Student: What are we starting from?

The target, a 2'-5' RNA ligase from Bacillota: MTKRTILIFPIFDNMEIINKIREKYDPLANLIAPHITLVFPFESELADEELFKILEKRLSQFRPFEVEFQGFSKNISRNGNYLFLNIIKGQNTISEIHDILYENEFNEYYSDIPYLPHITVGKFKNEELLELAFRDANQYNKLFLCQINKISIEMIGSNEESIIVKERYLDTN

The starting design, a 65-residue minibinder: MKKKLSKYEKRQLKHIRKVLEKHFPELSEEEIDEIIEAIAELDEESFSRVAYFLLAKYAVVEADR

Modelled complex:
């Protein structure tokens, strides 16, 4: 069995701003690029090609789409203290992709927790550190624009490193 | 003019209602209905900002990856 995730890796101008924030606050900054999670980590015996065929089958109706990011949110829960970069356009399409992926082959991994698409930019021991980082990040209240044209399949290494094993490009036109 | 809600927005409003019920027990069902209706009428950007404020702050969401 290997640990797998299905993700979006957005590319946009001014990514250096997000990279700087993550270098300060995100323990994963050197292990995985900024990303939006579609199917959260799961253990699987499926081969890379089998996972790719699932994406090909389930996502055939989706075309490249626009996403906009702006603003940050504090997430405080029993799971930890996180800083999110917010998605202000495109979340409907992202959520639809998320839902379709969980409807069949990945349904056994579905959790009843609300899905709130985002990019995580920091993780914190306590709320006080999160509050300071929130104020720091808000100095960069910029609008980030990108087009999403691919969905990536990740293998998570034993040191939490991201290994992208397959990418499905969305059909054009 | 009243916007048509996406499936995503309808689901987010359902979660927002649960947050309001759990964390603001002083609100009546009628007050919650009015709040939900007001949020439902927001444009996509404003809806997103309110959803992040309420769900990120008060709900458990997946955040580890």
């Amino acid at each position: 069995m290997t640990k797998r995730t299905i993700l979006i890796f957005p590319i946009f101008d001014n990514m250096e701003i997000i990279n700087k924030i993550r270098e300060k606050y995100d323990p994963l900054a050197n292990l995985i690029a900024p990303h939006i999670t579609l199917v959260f980590p799961f253990e699987s015996e499926l081969a890379d090609e089998e996972l790719f065929k699932i994406l090909e089958k389930r996502l055939s109706q989706f075309r490249p789409f626009e996403v906009e990011f702006q603003g940050f949110s504090k997430n405080i829960s029993r799971n930890g203290n996180y800083l999110f970069l917010n998605i202000i356009k495109g979340q409907n399409t992202i959520s639809e992709i998320h839902d379709i992926l969980y409807e069949n082959e990945f349904n056994e991994y579905y959790s009843d927790i609300p899905y709130l698409p985002h990019i995580t930019v920091g993780k914190f021991k306590n709320e006080e550190l999160l509050e300071l980082a929130f104020r720091d990040a808000n100095q960069y209240n910029k609008l980030f624009l990108c087009q999403i044209n691919k969905i990536s399949i990740e293998m998570i290494g034993s040191n939490e490193e991201s290994i992208i094993v397959k990418e499905r490009y969305l059909d054009t036109n | 003019m009243k916007k048509k809600l996406s499936k995503y927005e309808k689901r987010q409003l359902k979660h927002i209602r649960k947050v309001l019920e759990k964390h603001f027990p002083e609100l009546s069902e009628e007050e919650i209905d009015e709040i939900i209706e007001a949020i439902a009428e927001l444009d996509e950007e404003s809806f997103s900002r309110v959803a992040y404020f309420l769900l990120a702050k008060y709900a458990v969401v997946e955040a580890d990856r």

Tutor: Structures and binding changes here are computed, with no measurement to confirm them. The binder's first helix lies near target Q91 to D99, and its third crosses the strands bearing target N75 and I87. Its tail loop runs past target Y82 toward E154.

Student: The first mutant has E to Q at position 44, V to L at position 61 and A to G at position 63. What do the original residues touch?

Tutor: E44 meets target K89 and G90, V61 target F84, and A63 target Y82 and F84. Predicted binding is essentially unchanged, so the starting design stays the baseline, the best so far. L61 adds target P114 and L116 while Q44 and G63 lose their hold, so gains and losses may cancel.

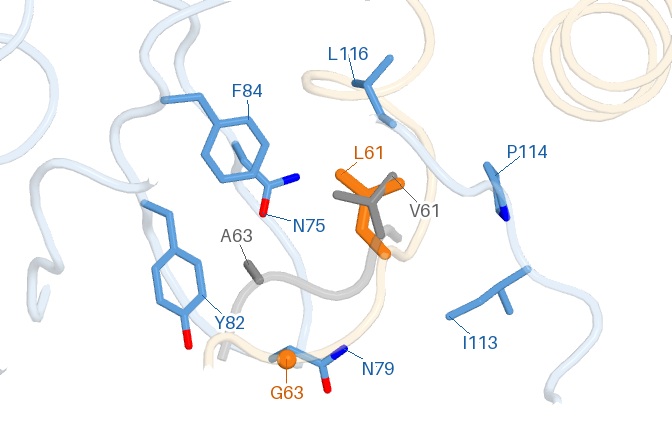
V to L at position 61 and A to G at position 63 near target F84 and L116, with old side chains gray, new ones orange and target residues blue. The close-ups each come from a single predicted structure, whose polar contacts are dashed; the text follows the consensus of the predictions, so the two can differ.

Student: What about L to I at position 55 and D to Y at position 64?

Tutor: L55 rests against target L116, while D64 bonds to target Y82 and K123. Expected affinity holds steady, and the baseline stays. I55 keeps its partner and Y64 finds target L28 and E160, suggesting that D64's bonds are replaceable.

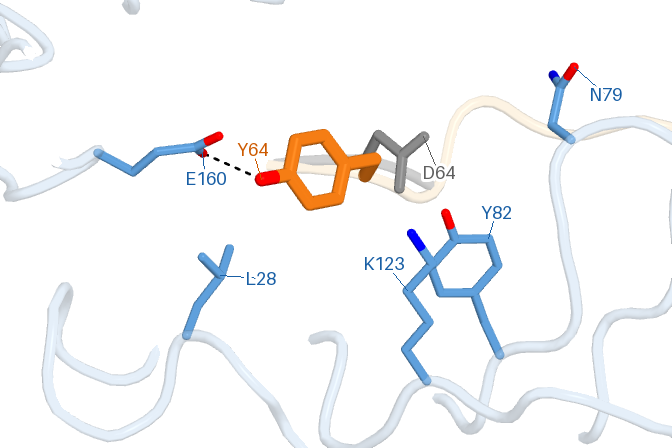
D to Y at position 64, with target L28, Y82, K123 and E160.

Student: And Y to G at position 52, L to V at position 55 and V to T at position 60?

Tutor: Y52 nestles among target S73, N86, I87 and L116, hydrogen bonding to the backbone of I87 and P117. L55 touches target L116, and V60 target S77 and R78. Predicted binding hardly moves, leaving the baseline in place. V55 keeps L116 and T60 keeps S77, but G52 loses nearly everything. The contacts don't explain why that is tolerated.

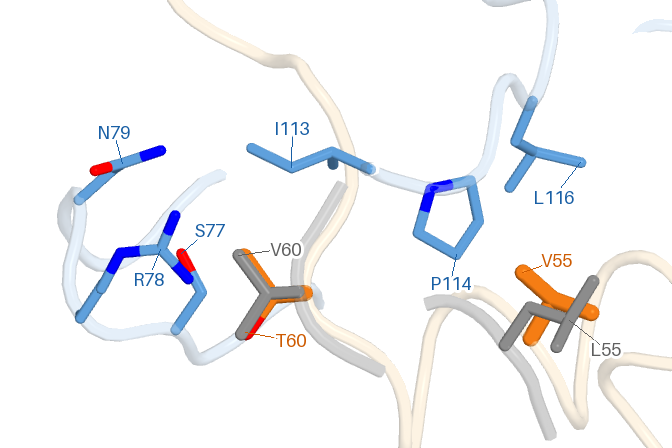
V to T at position 60 and L to V at position 55, with target S77, R78 and L116.

Student: How about Q to N at position 12, E to D at position 45 and Y to H at position 52?

Tutor: Q12 grazes target Y115 and L116, E45 leans on target I88, and Y52 sits as before. This mutant is a poorer predicted binder and is dropped. H52 bonds to target N86 and P117 but loses I87, and the shorter D45 slips off I88. Since glycine was tolerated at 52, lost bulk there is an unlikely sole cause.

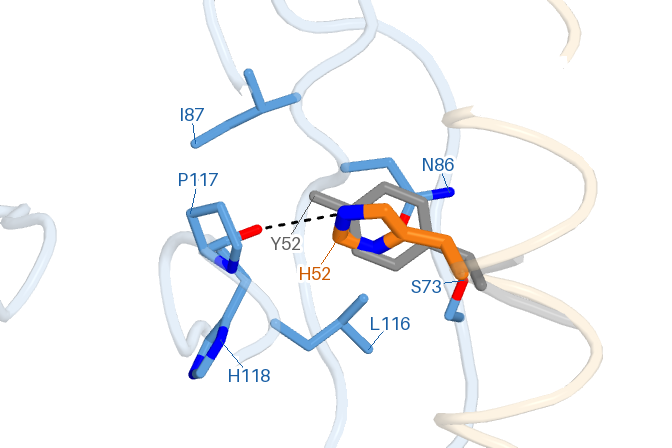
Y to H at position 52, with target N86, I87, L116 and P117.

Student: What comes of S to A at position 48, K to Q at position 57 and V to D at position 60?

Tutor: S48 hydrogen bonds to target I87's backbone, K57 skims target K74 and I76, and V60 lies against target S77 and R78. The set is predicted to improve binding and becomes the baseline. A48 gives up its bond and Q57 stays peripheral, but D60 forms a salt bridge and a hydrogen bond with R78. Charge pairing is a plausible reason, though it is not isolated.

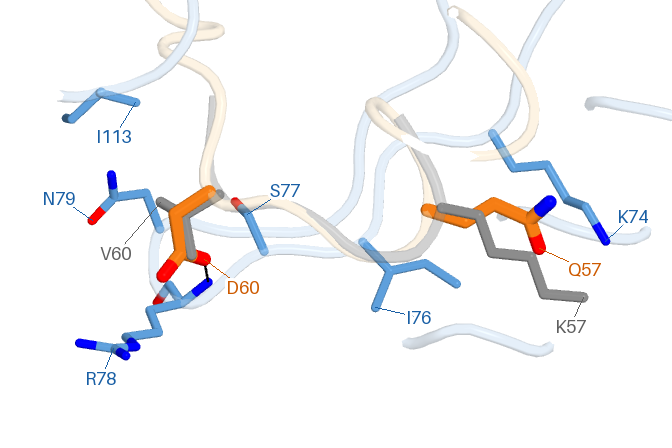
V to D at position 60 and K to Q at position 57, with target K74, I76 and R78.

Student: Then E to R at position 21, Q to K at position 57 and D to V at position 60?

Tutor: E21 has no lasting partner, Q57 skims target K74 and I76, and D60 holds target R78. The mutations are expected to reduce affinity and are discarded. R21 and K57 engage little, while V60 touches R78 without bonding to it. A48 remains, so the earlier gain probably owes more to D60 or Q57.

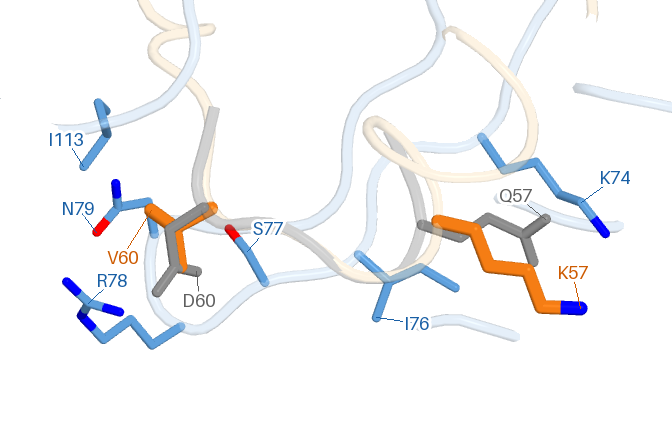
D to V at position 60 and Q to K at position 57, with target K74, I76 and R78.

Student: What about Y to N at position 8 and A to N at position 63?

Tutor: Y8 lies across target Q91, N92, S95 and P117. A63 touches target Y82 and F84, with a backbone bond to T120. This is a better predicted binder, and both mutations carry forward. N8 hydrogen bonds to Q91, N92 and S95, while N63 keeps the aromatic neighbours and bonds to target N75 and S77. Small amides can both donate and accept hydrogen bonds, which likely suits these polar patches.

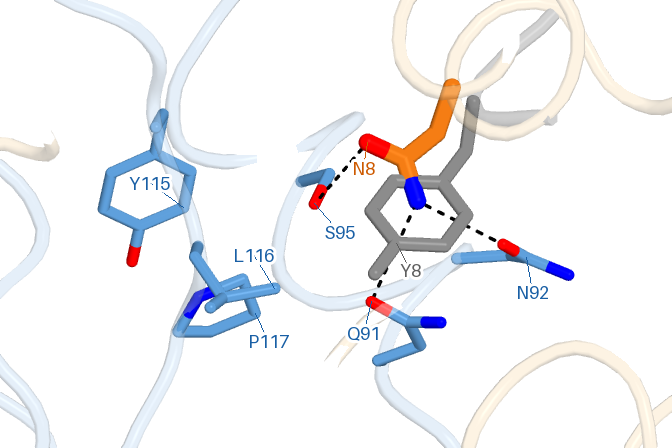
Y to N at position 8, with target Q91, N92 and S95.

Student: And F to Y at position 53, Q to S at position 57 and R to N at position 65?

Tutor: F53 brushes target S73, and Q57 shares a backbone bond with target K74. R65 reaches target T5, I32, I156 and E160 and forms a salt bridge with E154. The trio is predicted to impair binding, so the baseline stands. Y53 has no partner, S57 loses its bond, and N65 only grazes target Y82. Losing the long, positive anchor may matter most.

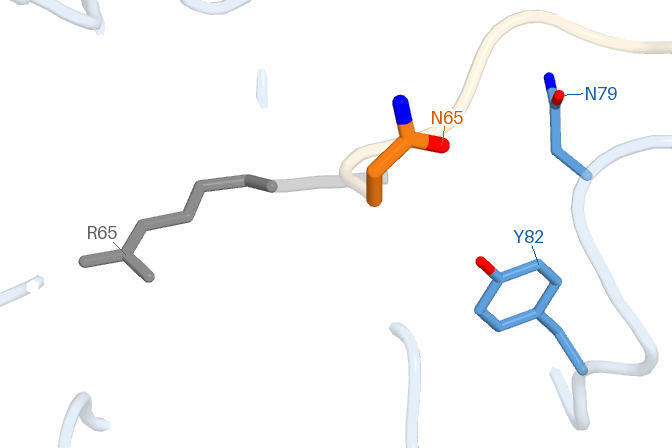
R to N at position 65, with the old binder laid onto the new pose, near target N79 and Y82.

Student: How about E to W at position 9, L to E at position 55 and A to I at position 59?

Tutor: E9 bonds to target N92, L55 covers target L116, and A59 brushes target N75 and I76. Together they are expected to reduce affinity, and none is kept. W9 still bonds to N92 and I59 gains target N75 and P114, but E55 nearly leaves L116. A carboxylate probably suits that greasy surface badly.

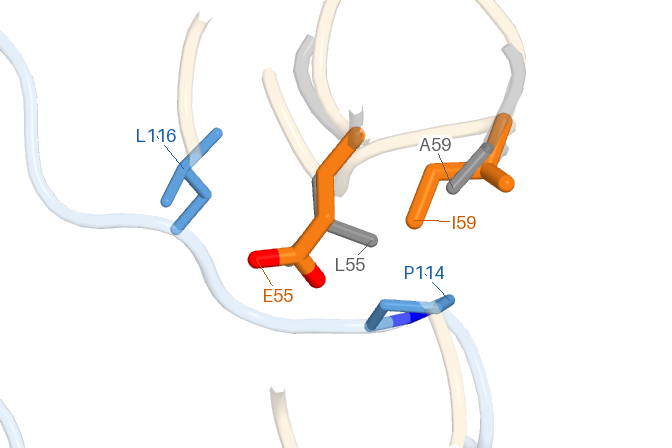
A to I at position 59 and L to E at position 55, with target P114 and L116.

Student: What of E to Q at position 9, A to L at position 48 and Q to F at position 57?

Tutor: E9 holds target N92, A48 touches target I88, and Q57 has its backbone bond to target K74. The result is a poorer predicted binder, which we leave behind. L48 spreads over target I87, I88 and Q91, and F57 over target K74 and I76. Yet binder positions 6, 8 and 9 all loosen from N92, which may outweigh the added packing.

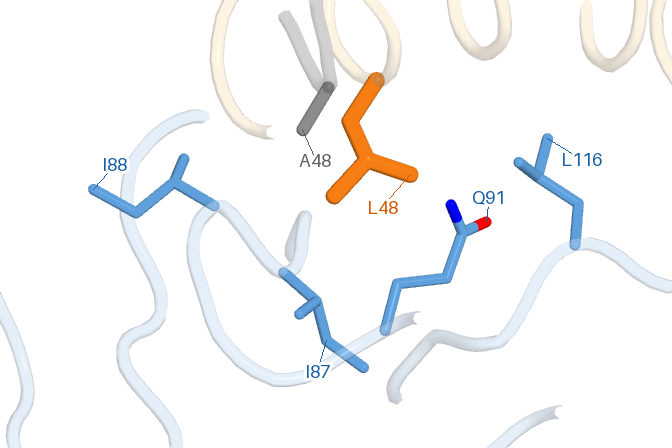
A to L at position 48, with target I87, I88 and Q91.

Student: And E to R at position 21 with E to A at position 62?

Tutor: E21 has no partner, while E62 touches target F40 and I113 and makes a backbone bond to P114. Predicted binding stays level, and the baseline is retained. R21 stays unengaged and A62 preserves those contacts, so the acidic group seems dispensable.

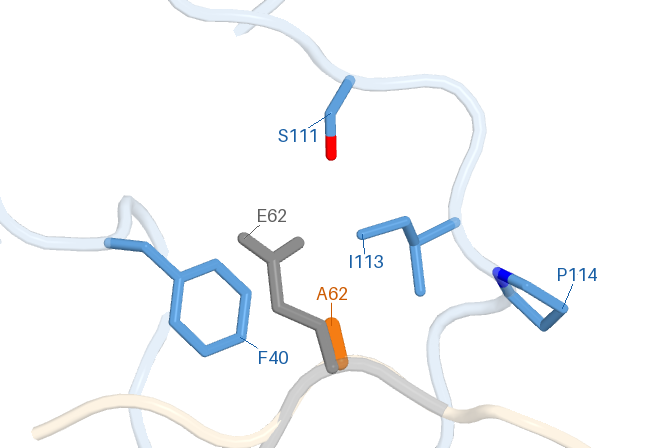
E to A at position 62, with target F40, I113 and P114.

Student: What about L to M at position 55 and Q to I at position 57?

Tutor: L55 meets target L116, and Q57 the backbone of target K74. This pair is predicted to impair binding and is set aside. I57 keeps the bond, but M55 only skims L116, and binder Y52 loses its packing against target P117. Branched leucine, isoleucine and valine all hold L116, so shape may matter along with greasiness.

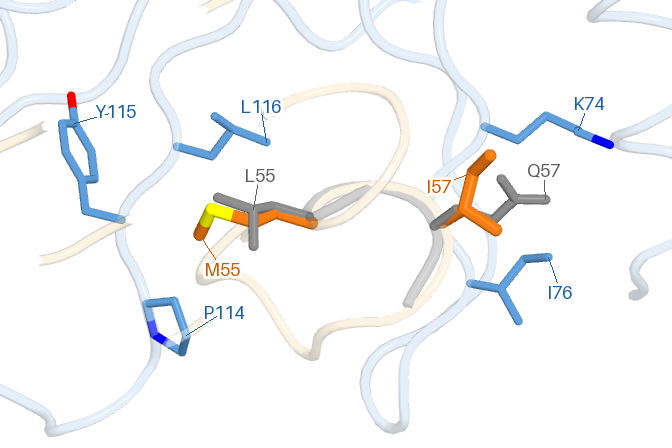
Q to I at position 57 and L to M at position 55, with target K74 and L116.

Student: How about H to M at position 15, K to E at position 22 and E to A at position 62?

Tutor: H15 rests against target P114, K22 has no partner, and E62 meets target F40, I113 and P114. These are expected to enhance affinity, and all join the baseline. The three positions keep their contacts, while binder A56 gains a backbone bond to target I76 and Q57 settles against target K74. A62 made no difference alongside R21, which points toward M15 or E22. Methionine may suit the nonpolar proline, but the contacts don't settle it.

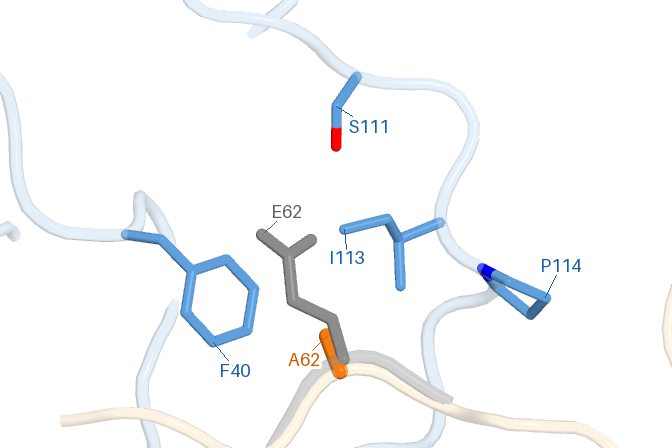
E to A at position 62, with target F40, S111, I113 and P114.

Student: And Q to F at position 12, E to F at position 44 and Y to W at position 52?

Tutor: Q12 bonds to target Q91, E44 meets target K89 and G90, and Y52 fits among target N86, I87, L116 and P117. This is a far poorer predicted binder and is rejected. The binder cannot be placed reliably, so new contacts are unknown. The large rings may crowd the interface, but none can be singled out.

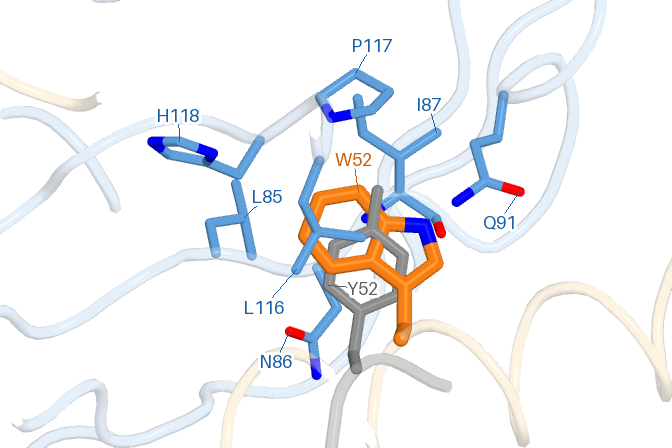
Y to W at position 52, with target N86, I87, L116 and P117.

Student: What about S to T at position 6, Q to N at position 12 and Y to M at position 52?

Tutor: S6 bonds to target N92, Q12 to target Q91, and Y52 to target P117's backbone. The mutant is predicted to impair binding, so the baseline holds. M52 touches target F84, N86 and L116, but all three hydrogen bonds disappear, as does binder N8's bond to Q91. The thinner polar network could explain the loss.

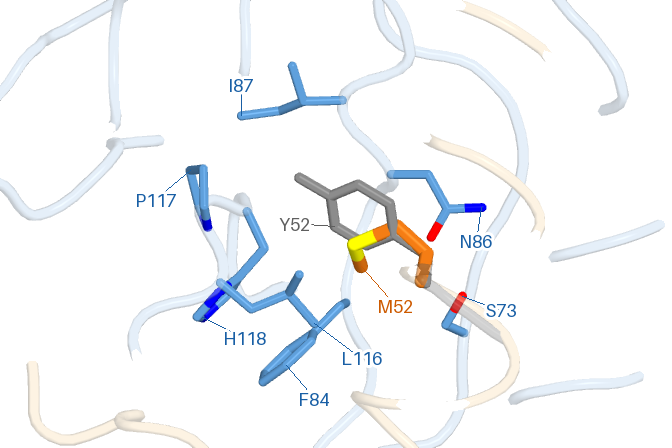
Y to M at position 52, with target F84, N86, L116 and P117.

Student: And N to Y at position 8 with L to H at position 55?

Tutor: N8 bonds to target Q91, N92 and S95, and L55 covers target L116. The pair is expected to reduce affinity sharply and is discarded. Y8 touches the same patch without hydrogen bonds, binder S6 and E9 loosen from N92, and H55 scarcely reaches L116. Both sites probably contribute.

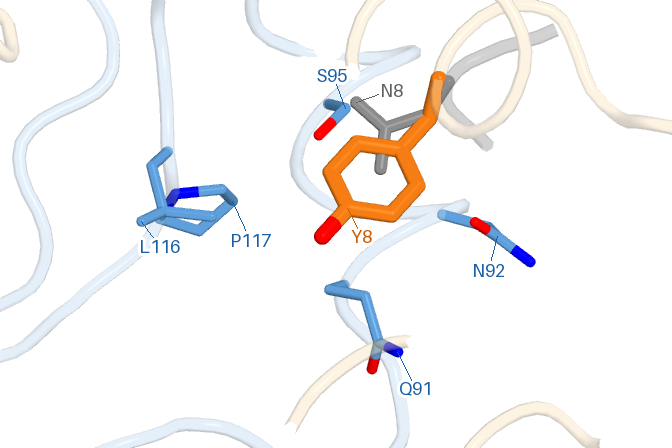
N to Y at position 8, with target Q91, N92 and S95.

Student: Which design comes out best overall?

Tutor: The baseline carrying N8, M15, E22, A48, Q57, D60, A62 and N63. It is a far better predicted binder than the start, with a confidently modelled interface.

Its sequence: MKKKLSKNEKRQLKMIRKVLEEHFPELSEEEIDEIIEAIAELDEESFARVAYFLLAQYADVANDR

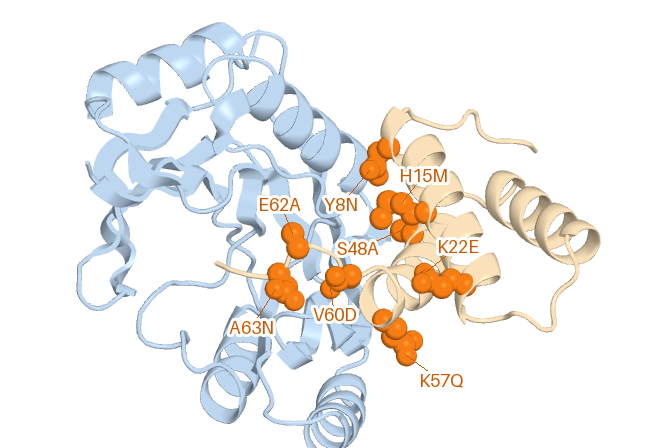
The final complex, with the target pale blue, the binder pale orange and side chains that differ from the start as orange spheres.

Student: So what does this target want from a binder?

Tutor: The predictions favor hydrogen bonding to target Q91, N92 and S95 through binder N8, supported by S6, E9 and Q12. They favor a branched aliphatic residue at 55 against target L116, an acid at 60 beside target R78, an amide at 63 near target N75 and S77, and arginine at 65 reaching target E154. Binder Y52 is worth keeping, though glycine was tolerated once, and M15 may help against target P114. Binder positions 62 and 64 look permissive.

Because the mutations came in groups, these preferences are inferences. The predictions argue against polar residues or methionine at 55, tyrosine at 8, shortening 12 or 65, and placing large aromatics at 12, 44 and 52 together.